Q: The target is a YbaB/EbfC family DNA-binding protein from a Planctomycetaceae bacterium, and the binder is an 85-residue helical minibinder.

Target sequence: MFKSIGGLGNISSILSNMHNIGPKMKEVTVEMREQRIIATAGDGAVEVIINGIGEMQEIRVGDEARGHAHLEIWIIEATNIAGASAKREYAQAIQRVASEMNLNLPGLDSLLGSLTGGA

Starting binder: SSEISEDRVERLLQALAALAIVILIFLRRQGDGSEEAFESALDALVDRLREAIEEGGGREEVEELIRRALERLLRIFREAARRSR

Predicted complex (target, then binder):
Amino acid sequence: MFKSIGGLGNISSILSNMHNIGPKMKEVTVEMREQRIIATAGDGAVEVIINGIGEMQEIRVGDEARGHAHLEIWIIEATNIAGASAKREYAQAIQRVASEMNLNLPGLDSLLGSLTGGA
Amino acid sequence: SSEISEDRVERLLQALAALAIVILIFLRRQGDGSEEAFESALDALVDRLREAIEEGGGREEVEELIRRALERLLRIFREAARRSR
């Protein structure tokens, strides 16, 4: 049966965990869609809320910010901060999945950083 | 050479798993359902690898199968990366 490799130890475990990659990644996506990530700009004048997969949920503009010359700049700033946070949260969730599967992925941090932070 | 093959098989499998995770990330960002097709292909690939090992395939034969799988996944990754841009 397993004559050439004898016992299969870690290899069998890795193969079993590879079957779970798809379902686990689906679980992460569902979890991340439920998350609310908040960022502000202009000392709280603008607040943006997105979920963990980067979908915009709310923008709140304070009364003092309405008509302010920097309003659009603050919206951009808060949105970019929230987006960067969502990318980091998603990368961290992927790392937790890899850790739970006992996958030793020494290049994964760099690859995830490039994918979540790159253009 | 053949004495380190079991460790090499393990490292190649971990590289394959890492690449599969990266591909799924890219495919999910596209939102067109292609991640489901890839999941099925990944399951079939894992089954083929398990079968090769269970049939008593030589360590070198299993390594070559994994290397071919890595090359295929790298091509899928490059295509997914183009579509993400």

Where do they meet?

A: The site is mostly helical and hydrophobic, including target I11, I14, L15, M18, I21, M25, L111 and L115, with polar N10, H19 and K26 alongside. The binder's first two helices lie against it. Every structure and outcome here is computed, with no experimental confirmation.

Q: What do the binder mutations A17D and V46N do in the first trial?

A: The design is far less likely to bind, by the model. Binder A17 on helix 1 sits against target M18 and L103, and binder V46 on helix 2 against target L15, M18 and H19. After mutation, the binder cannot be placed reliably. Burying polar groups here probably costs hydration, though the two effects cannot be separated. The starting sequence remains the working design.

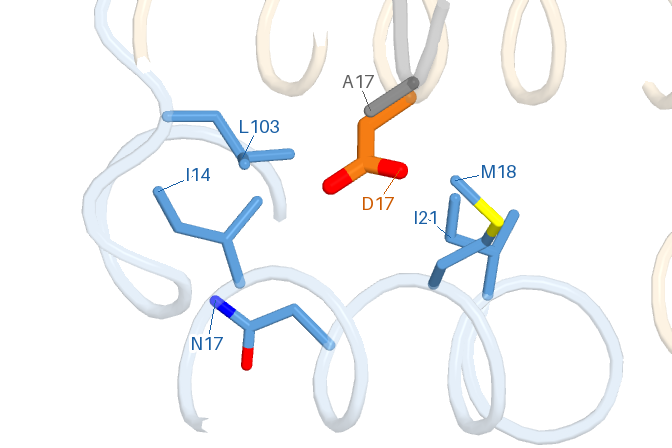
Binder A17D near target M18 and L103, with the old side chain gray, the new one orange and target residues blue. Dashes in these pictures mark polar contacts in a single prediction; the text follows the consensus of the predictions, so the two can differ.

Q: What about E10D with Q14F, both on helix 1?

A: The modelled interaction gets weaker. Binder D10 keeps the hydrogen bond to target N10 but no longer packs against it, while binder F14 keeps target I14 and trades N104 for L103 and L105. Elsewhere, binder L13 loses target L15 and binder A18 loses target L105, so the pair may disturb neighboring packing.

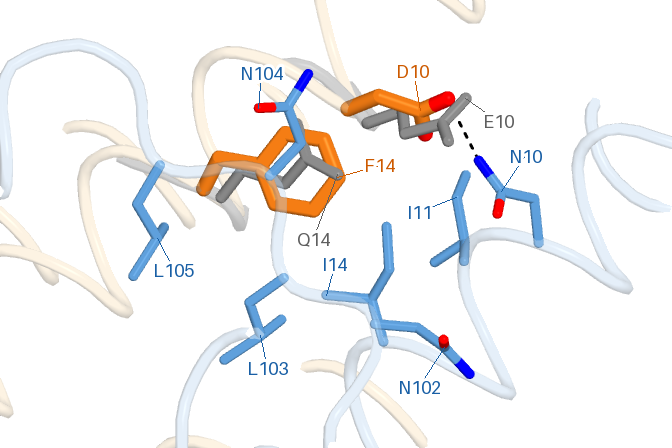
Binder Q14F and E10D with target N10, I14, L103, N104 and L105.

Q: How does L16N with L42A fare?

A: It is expected to hurt badly. Binder L16 rests on target M18, which asparagine only grazes. On helix 2, binder L42 brushes target M18 and I21, while alanine makes no lasting contact. Losing both leucines plausibly strips hydrophobic cover from this patch.

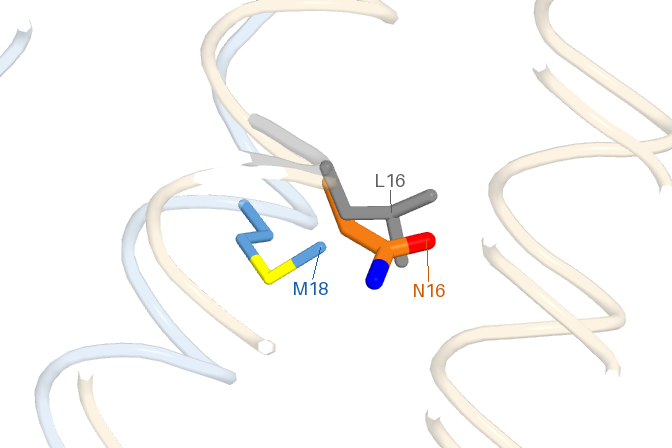
Binder L16N beside target M18.

Q: And L49Y with E55I, on helix 2?

A: The modelled interaction gets much weaker. Binder L49 packs against target L15, but tyrosine hardly touches it, and E55I loses a faint contact with target M1. Binder I21 does gain target A98. The large aromatic ring may fit poorly, although this trial does not isolate it.

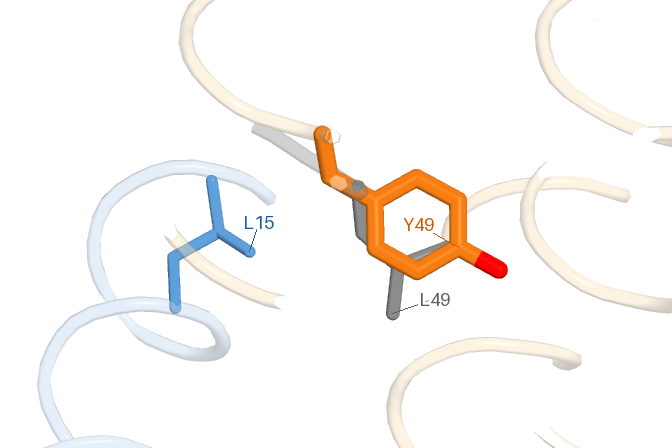
Binder L49Y beside target L15.

Q: What happens with I25T alone?

A: The design is about as likely to bind, by the model. Binder I25 on helix 1 touches target M25, Y90 and I94, and the smaller threonine keeps only I94. Binder F26 also loses target L115, while binder V9 gains target F2. The contacts do not clearly explain why this is tolerated.

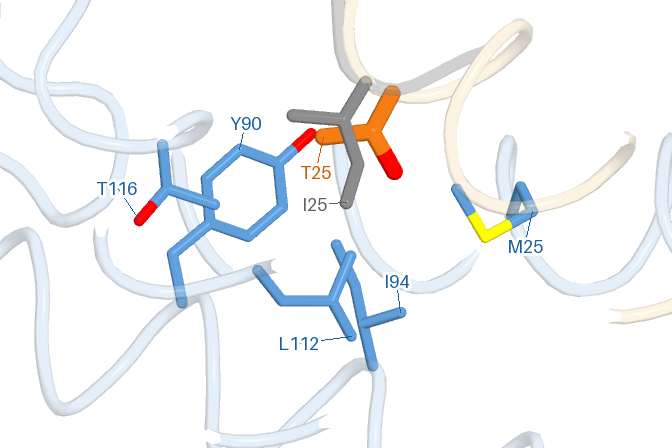
Binder I25T with target M25, Y90 and I94.

Q: Further along that helix, what does R28L do?

A: It is expected to help. Arginine lies against target K26, whereas leucine contacts target M25, K26 and T29. Binder L24 also gains target M25, and binder R29 gains target Y90. Removing a positive charge beside a lysine may relieve repulsion, and the added packing may contribute. R28L joins the working design.

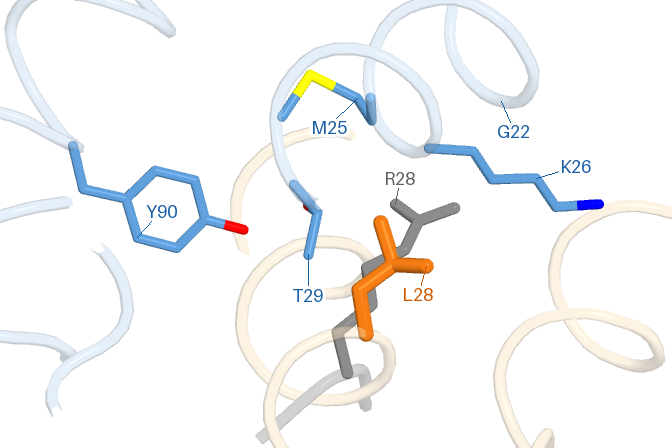
Binder R28L with target M25, K26, T29 and Y90.

Q: On that background, what about E39D?

A: The modelled interaction stays about the same. Binder E39 on helix 2 touches target G22 and forms a salt bridge with K26, but the shorter aspartate scarcely reaches either. Binder E35 picks up contact with target K26, perhaps compensating. The working design keeps E39.

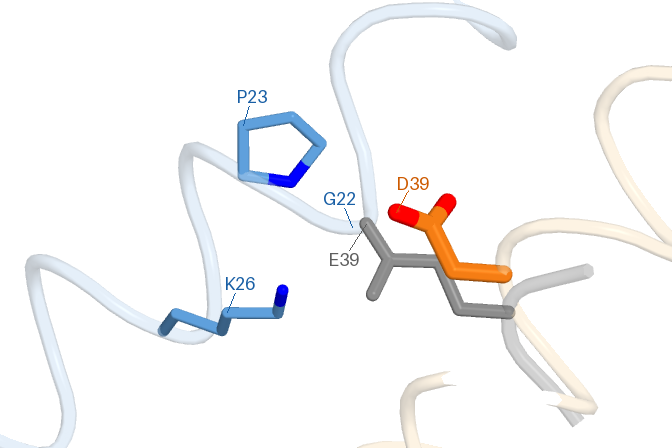
Binder E39D near target G22, P23 and K26.

Q: And D47S, on the same helix?

A: It is expected neither to help nor to hurt. Serine gives up the hydrogen bond to target H19, and binder V46 loses its contact with that histidine too. The bond appears dispensable, but the mutation is not kept.

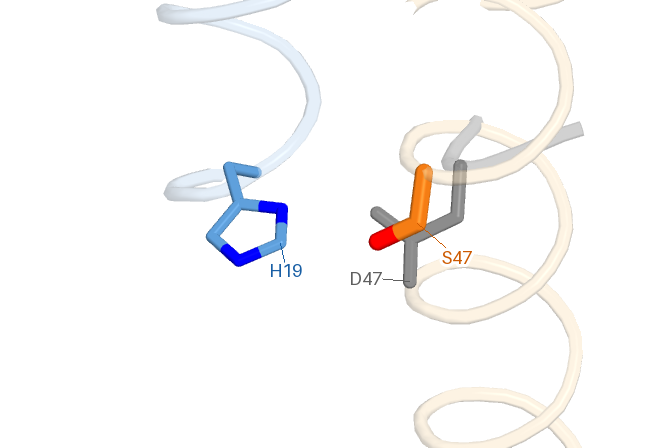
Binder D47S near target H19.

Q: What comes of E6K with V22L?

A: Binding is about equally likely, by the model. Binder E6 only skims target G7 and I11, while lysine settles against G7. At binder position 22, leucine meets target L111 and L115 just as valine does, consistent with a conservative hydrophobic swap. Neither mutation is carried forward from this trial.

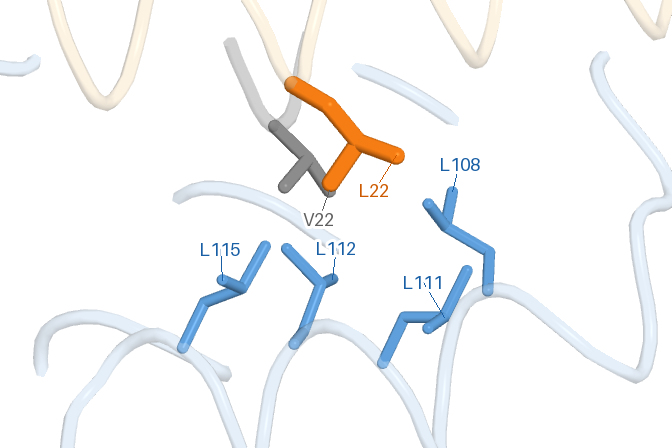
Binder V22L with target L108, L111, L112 and L115.

Q: How about F26P with D47N?

A: The modelled interaction is essentially unchanged. Proline loses the contact that binder F26 makes with target L115, while binder N47 still hydrogen-bonds to target H19. Proline usually disrupts helices, and the contacts do not explain its tolerance here. Both mutations are set aside.

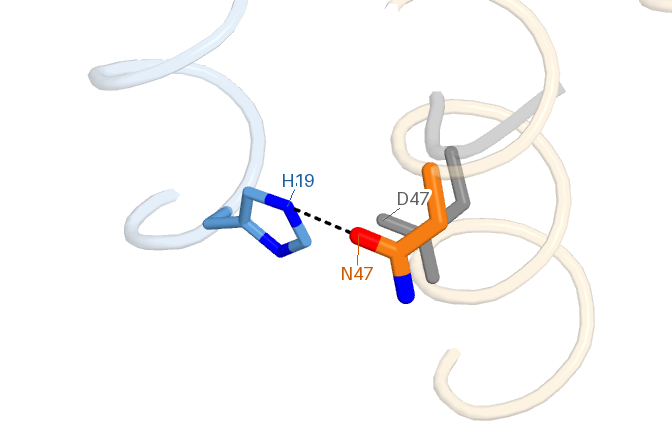
Binder D47N beside target H19.

Q: What does E10Q with L13V do?

A: The pair is expected to make little difference. Binder Q10 keeps target I14 but loses N10, including the hydrogen bond. Binder position 13 shifts from target I11 and L15 to I14 and L15, so continued hydrophobic packing may suffice. The working design stays as it is.

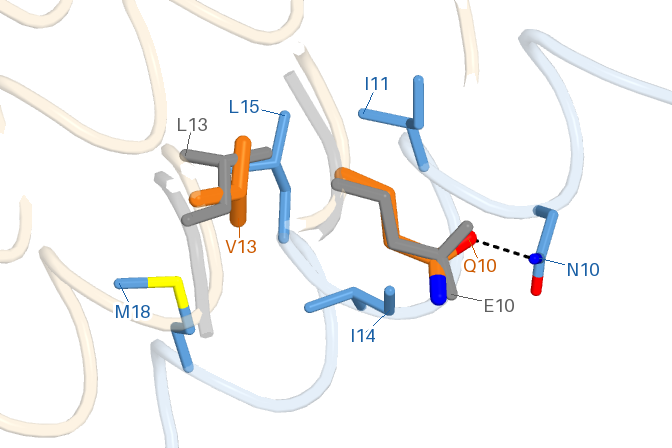
Binder L13V and E10Q with target N10, I11, I14 and L15.

Q: And V46T by itself?

A: The modelled interaction holds roughly steady. Threonine retains target L15 and H19 but loses M18. Its branched shape resembles valine's, which may let it fit despite the hydroxyl. The working design keeps valine.

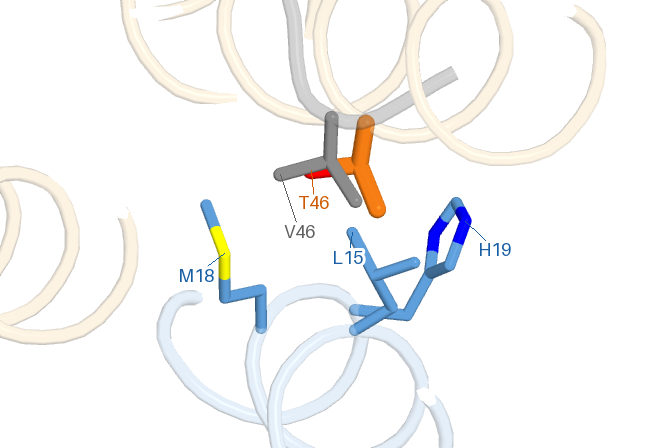
Binder V46T with target L15, M18 and H19.

Q: What about V9I with V46H?

A: This design is less likely to bind, by the model. Binder I9 keeps target I11 and adds F2, while binder H46 keeps target L15 and H19 but loses M18. Threonine loses that contact too, so the wider changes may matter more: binder A17 leaves target M18, and target H19 loses packing from binder D43 and the hydrogen bond from binder D47. The bulkier ring may crowd this area, though V9I could contribute.

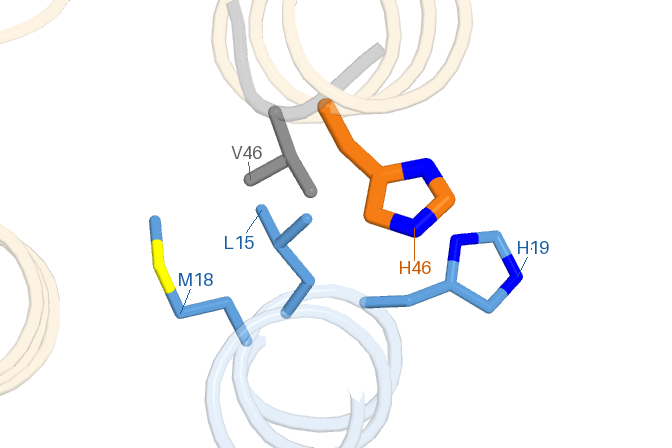
Binder V46H with target L15, M18 and H19.

Q: Returning to binder position 28, what does L28N do?

A: It is expected to have little effect. Asparagine keeps target T29 but loses M25 and K26, and binder R29 gains a backbone hydrogen bond with target R33. This suggests that the earlier gain owes more to removing arginine than to leucine's particular packing. Leucine stays in the working design.

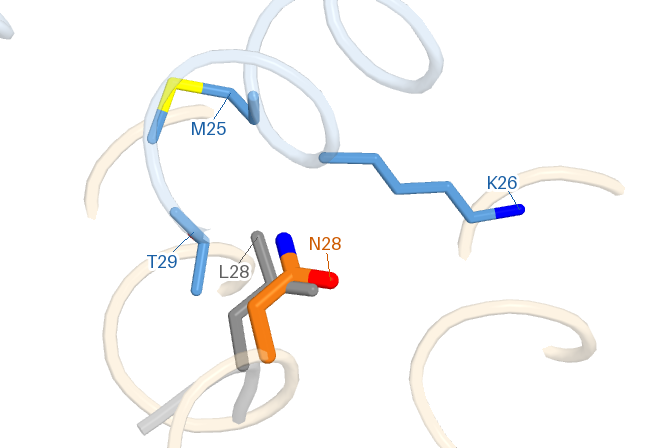
Binder L28N with target M25, K26 and T29.

Q: How does D47N fare on its own?

A: The design is no more or less likely to bind, by the model. The neutral amide preserves the hydrogen bond to target H19, suggesting that the charge is unnecessary. Binder F26 loses target L115, and the mutation is not adopted.

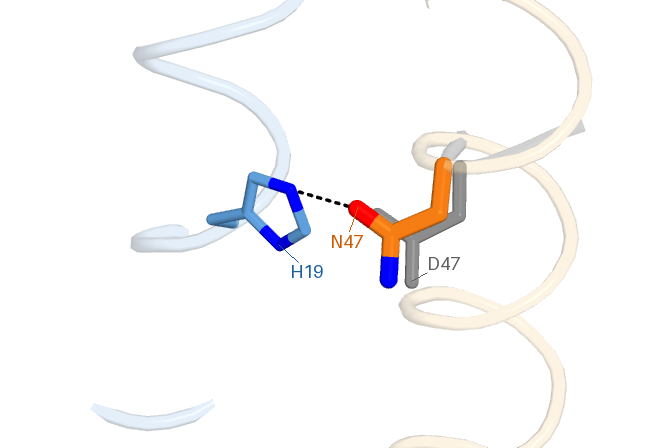
Binder D47N with target H19.

Q: What about E6K with L49I?

A: The modelled interaction gets stronger. Binder K6 only brushes target I11, where glutamate brushes G7 and I11, and binder I49 meets target L15 as leucine does. These similar contacts do not explain the gain. E6K makes no clear difference alongside V22L, which hints at L49I or the combination, but neither is tested alone. Both enter the working design.

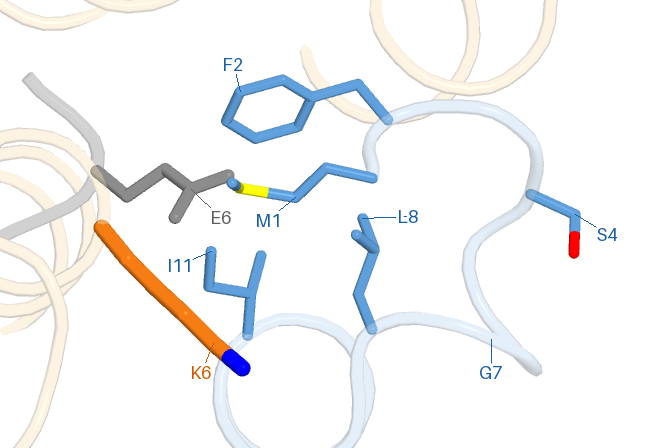
Binder E6K near target G7, L8 and I11.

Q: From there, what do E10D and L28M do?

A: They are expected to hurt. Binder E10 packs against target N10 and I14, which aspartate hardly reaches. Binder M28 keeps target M25 and K26 but loses T29, while binder Q14 gains a hydrogen bond to the backbone of target N104. Both trials containing E10D fare worse, making the shorter side chain a suspect, though each includes another mutation.

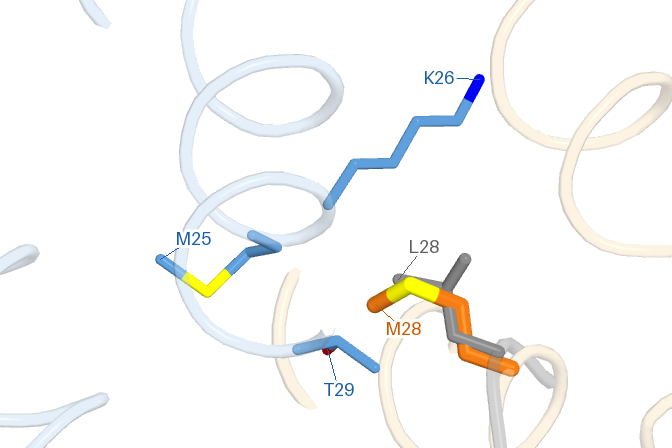
Binder L28M with target M25, K26 and T29.

Q: And E35N, on helix 2?

A: The modelled interaction is much the same. Both side chains only graze target K26, so this position seems peripheral. The working design keeps E35.

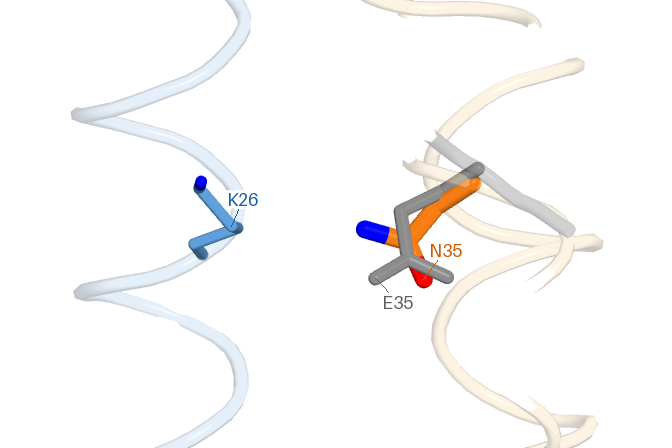
Binder E35N near target K26.

Q: What does F77Y do on helix 3?

A: Binding remains about as likely, by the model. Binder F77 rests against target L111, S114 and L115, whereas tyrosine has no consistent target contact. That packing may be optional, and the mutation is not kept.

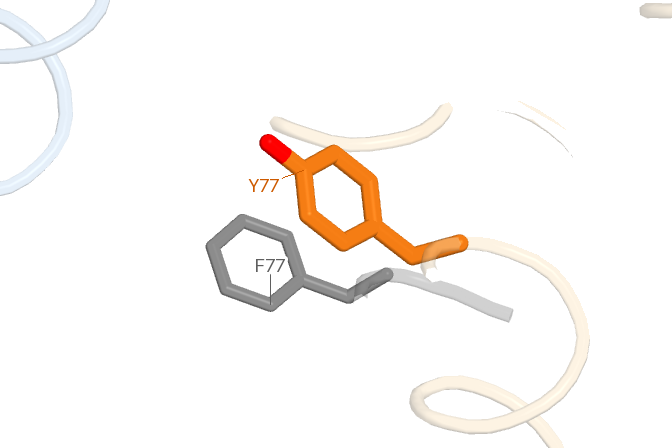
Binder F77Y, with the old binder laid onto the new pose and no target residue close enough to draw.

Q: Which design is best overall?

A: The working design with E6K, R28L and L49I. It is far more likely to bind than the start, by the model, and its interface is predicted with confidence.

Final binder: SSEISKDRVERLLQALAALAIVILIFLLRQGDGSEEAFESALDALVDRIREAIEEGGGREEVEELIRRALERLLRIFREAARRSR

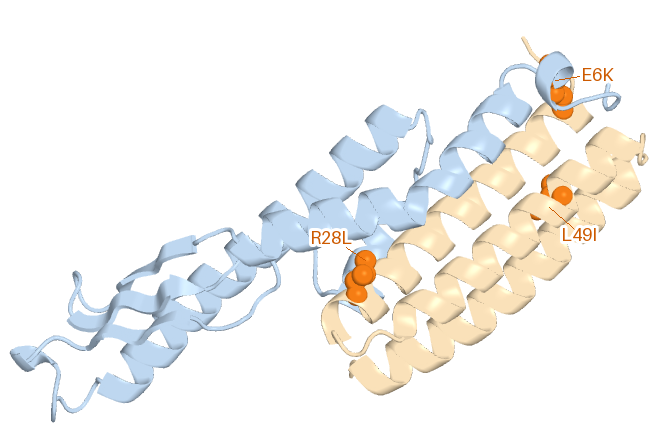
The final complex, with the target pale blue, the binder pale orange and the side chains from E6K, R28L and L49I as orange spheres.

Q: What does this target want from a binder?

A: The predictions favor a broad hydrophobic face. On helix 1, binder L13, L16, A17, I21 and L24 cover the target stretch from I11 to M25, while binder V22 meets target L111 and L115. On helix 2, they favor compact branched side chains against target L15: valine or threonine at binder position 46, and isoleucine at 49, in company with binder K6. Beside target K26, they prefer an uncharged leucine or asparagine at binder position 28 to arginine.

Polar contacts from binder E39 and D47 appear more adaptable, as does the packing from binder I25, F26 and F77. With the caution that the evidence comes from paired mutations, the predictions argue against charged or polar residues at binder positions 16 and 17, trimming L42, asparagine at 46, bulky rings at 46 or 49, and shortening E10 to aspartate.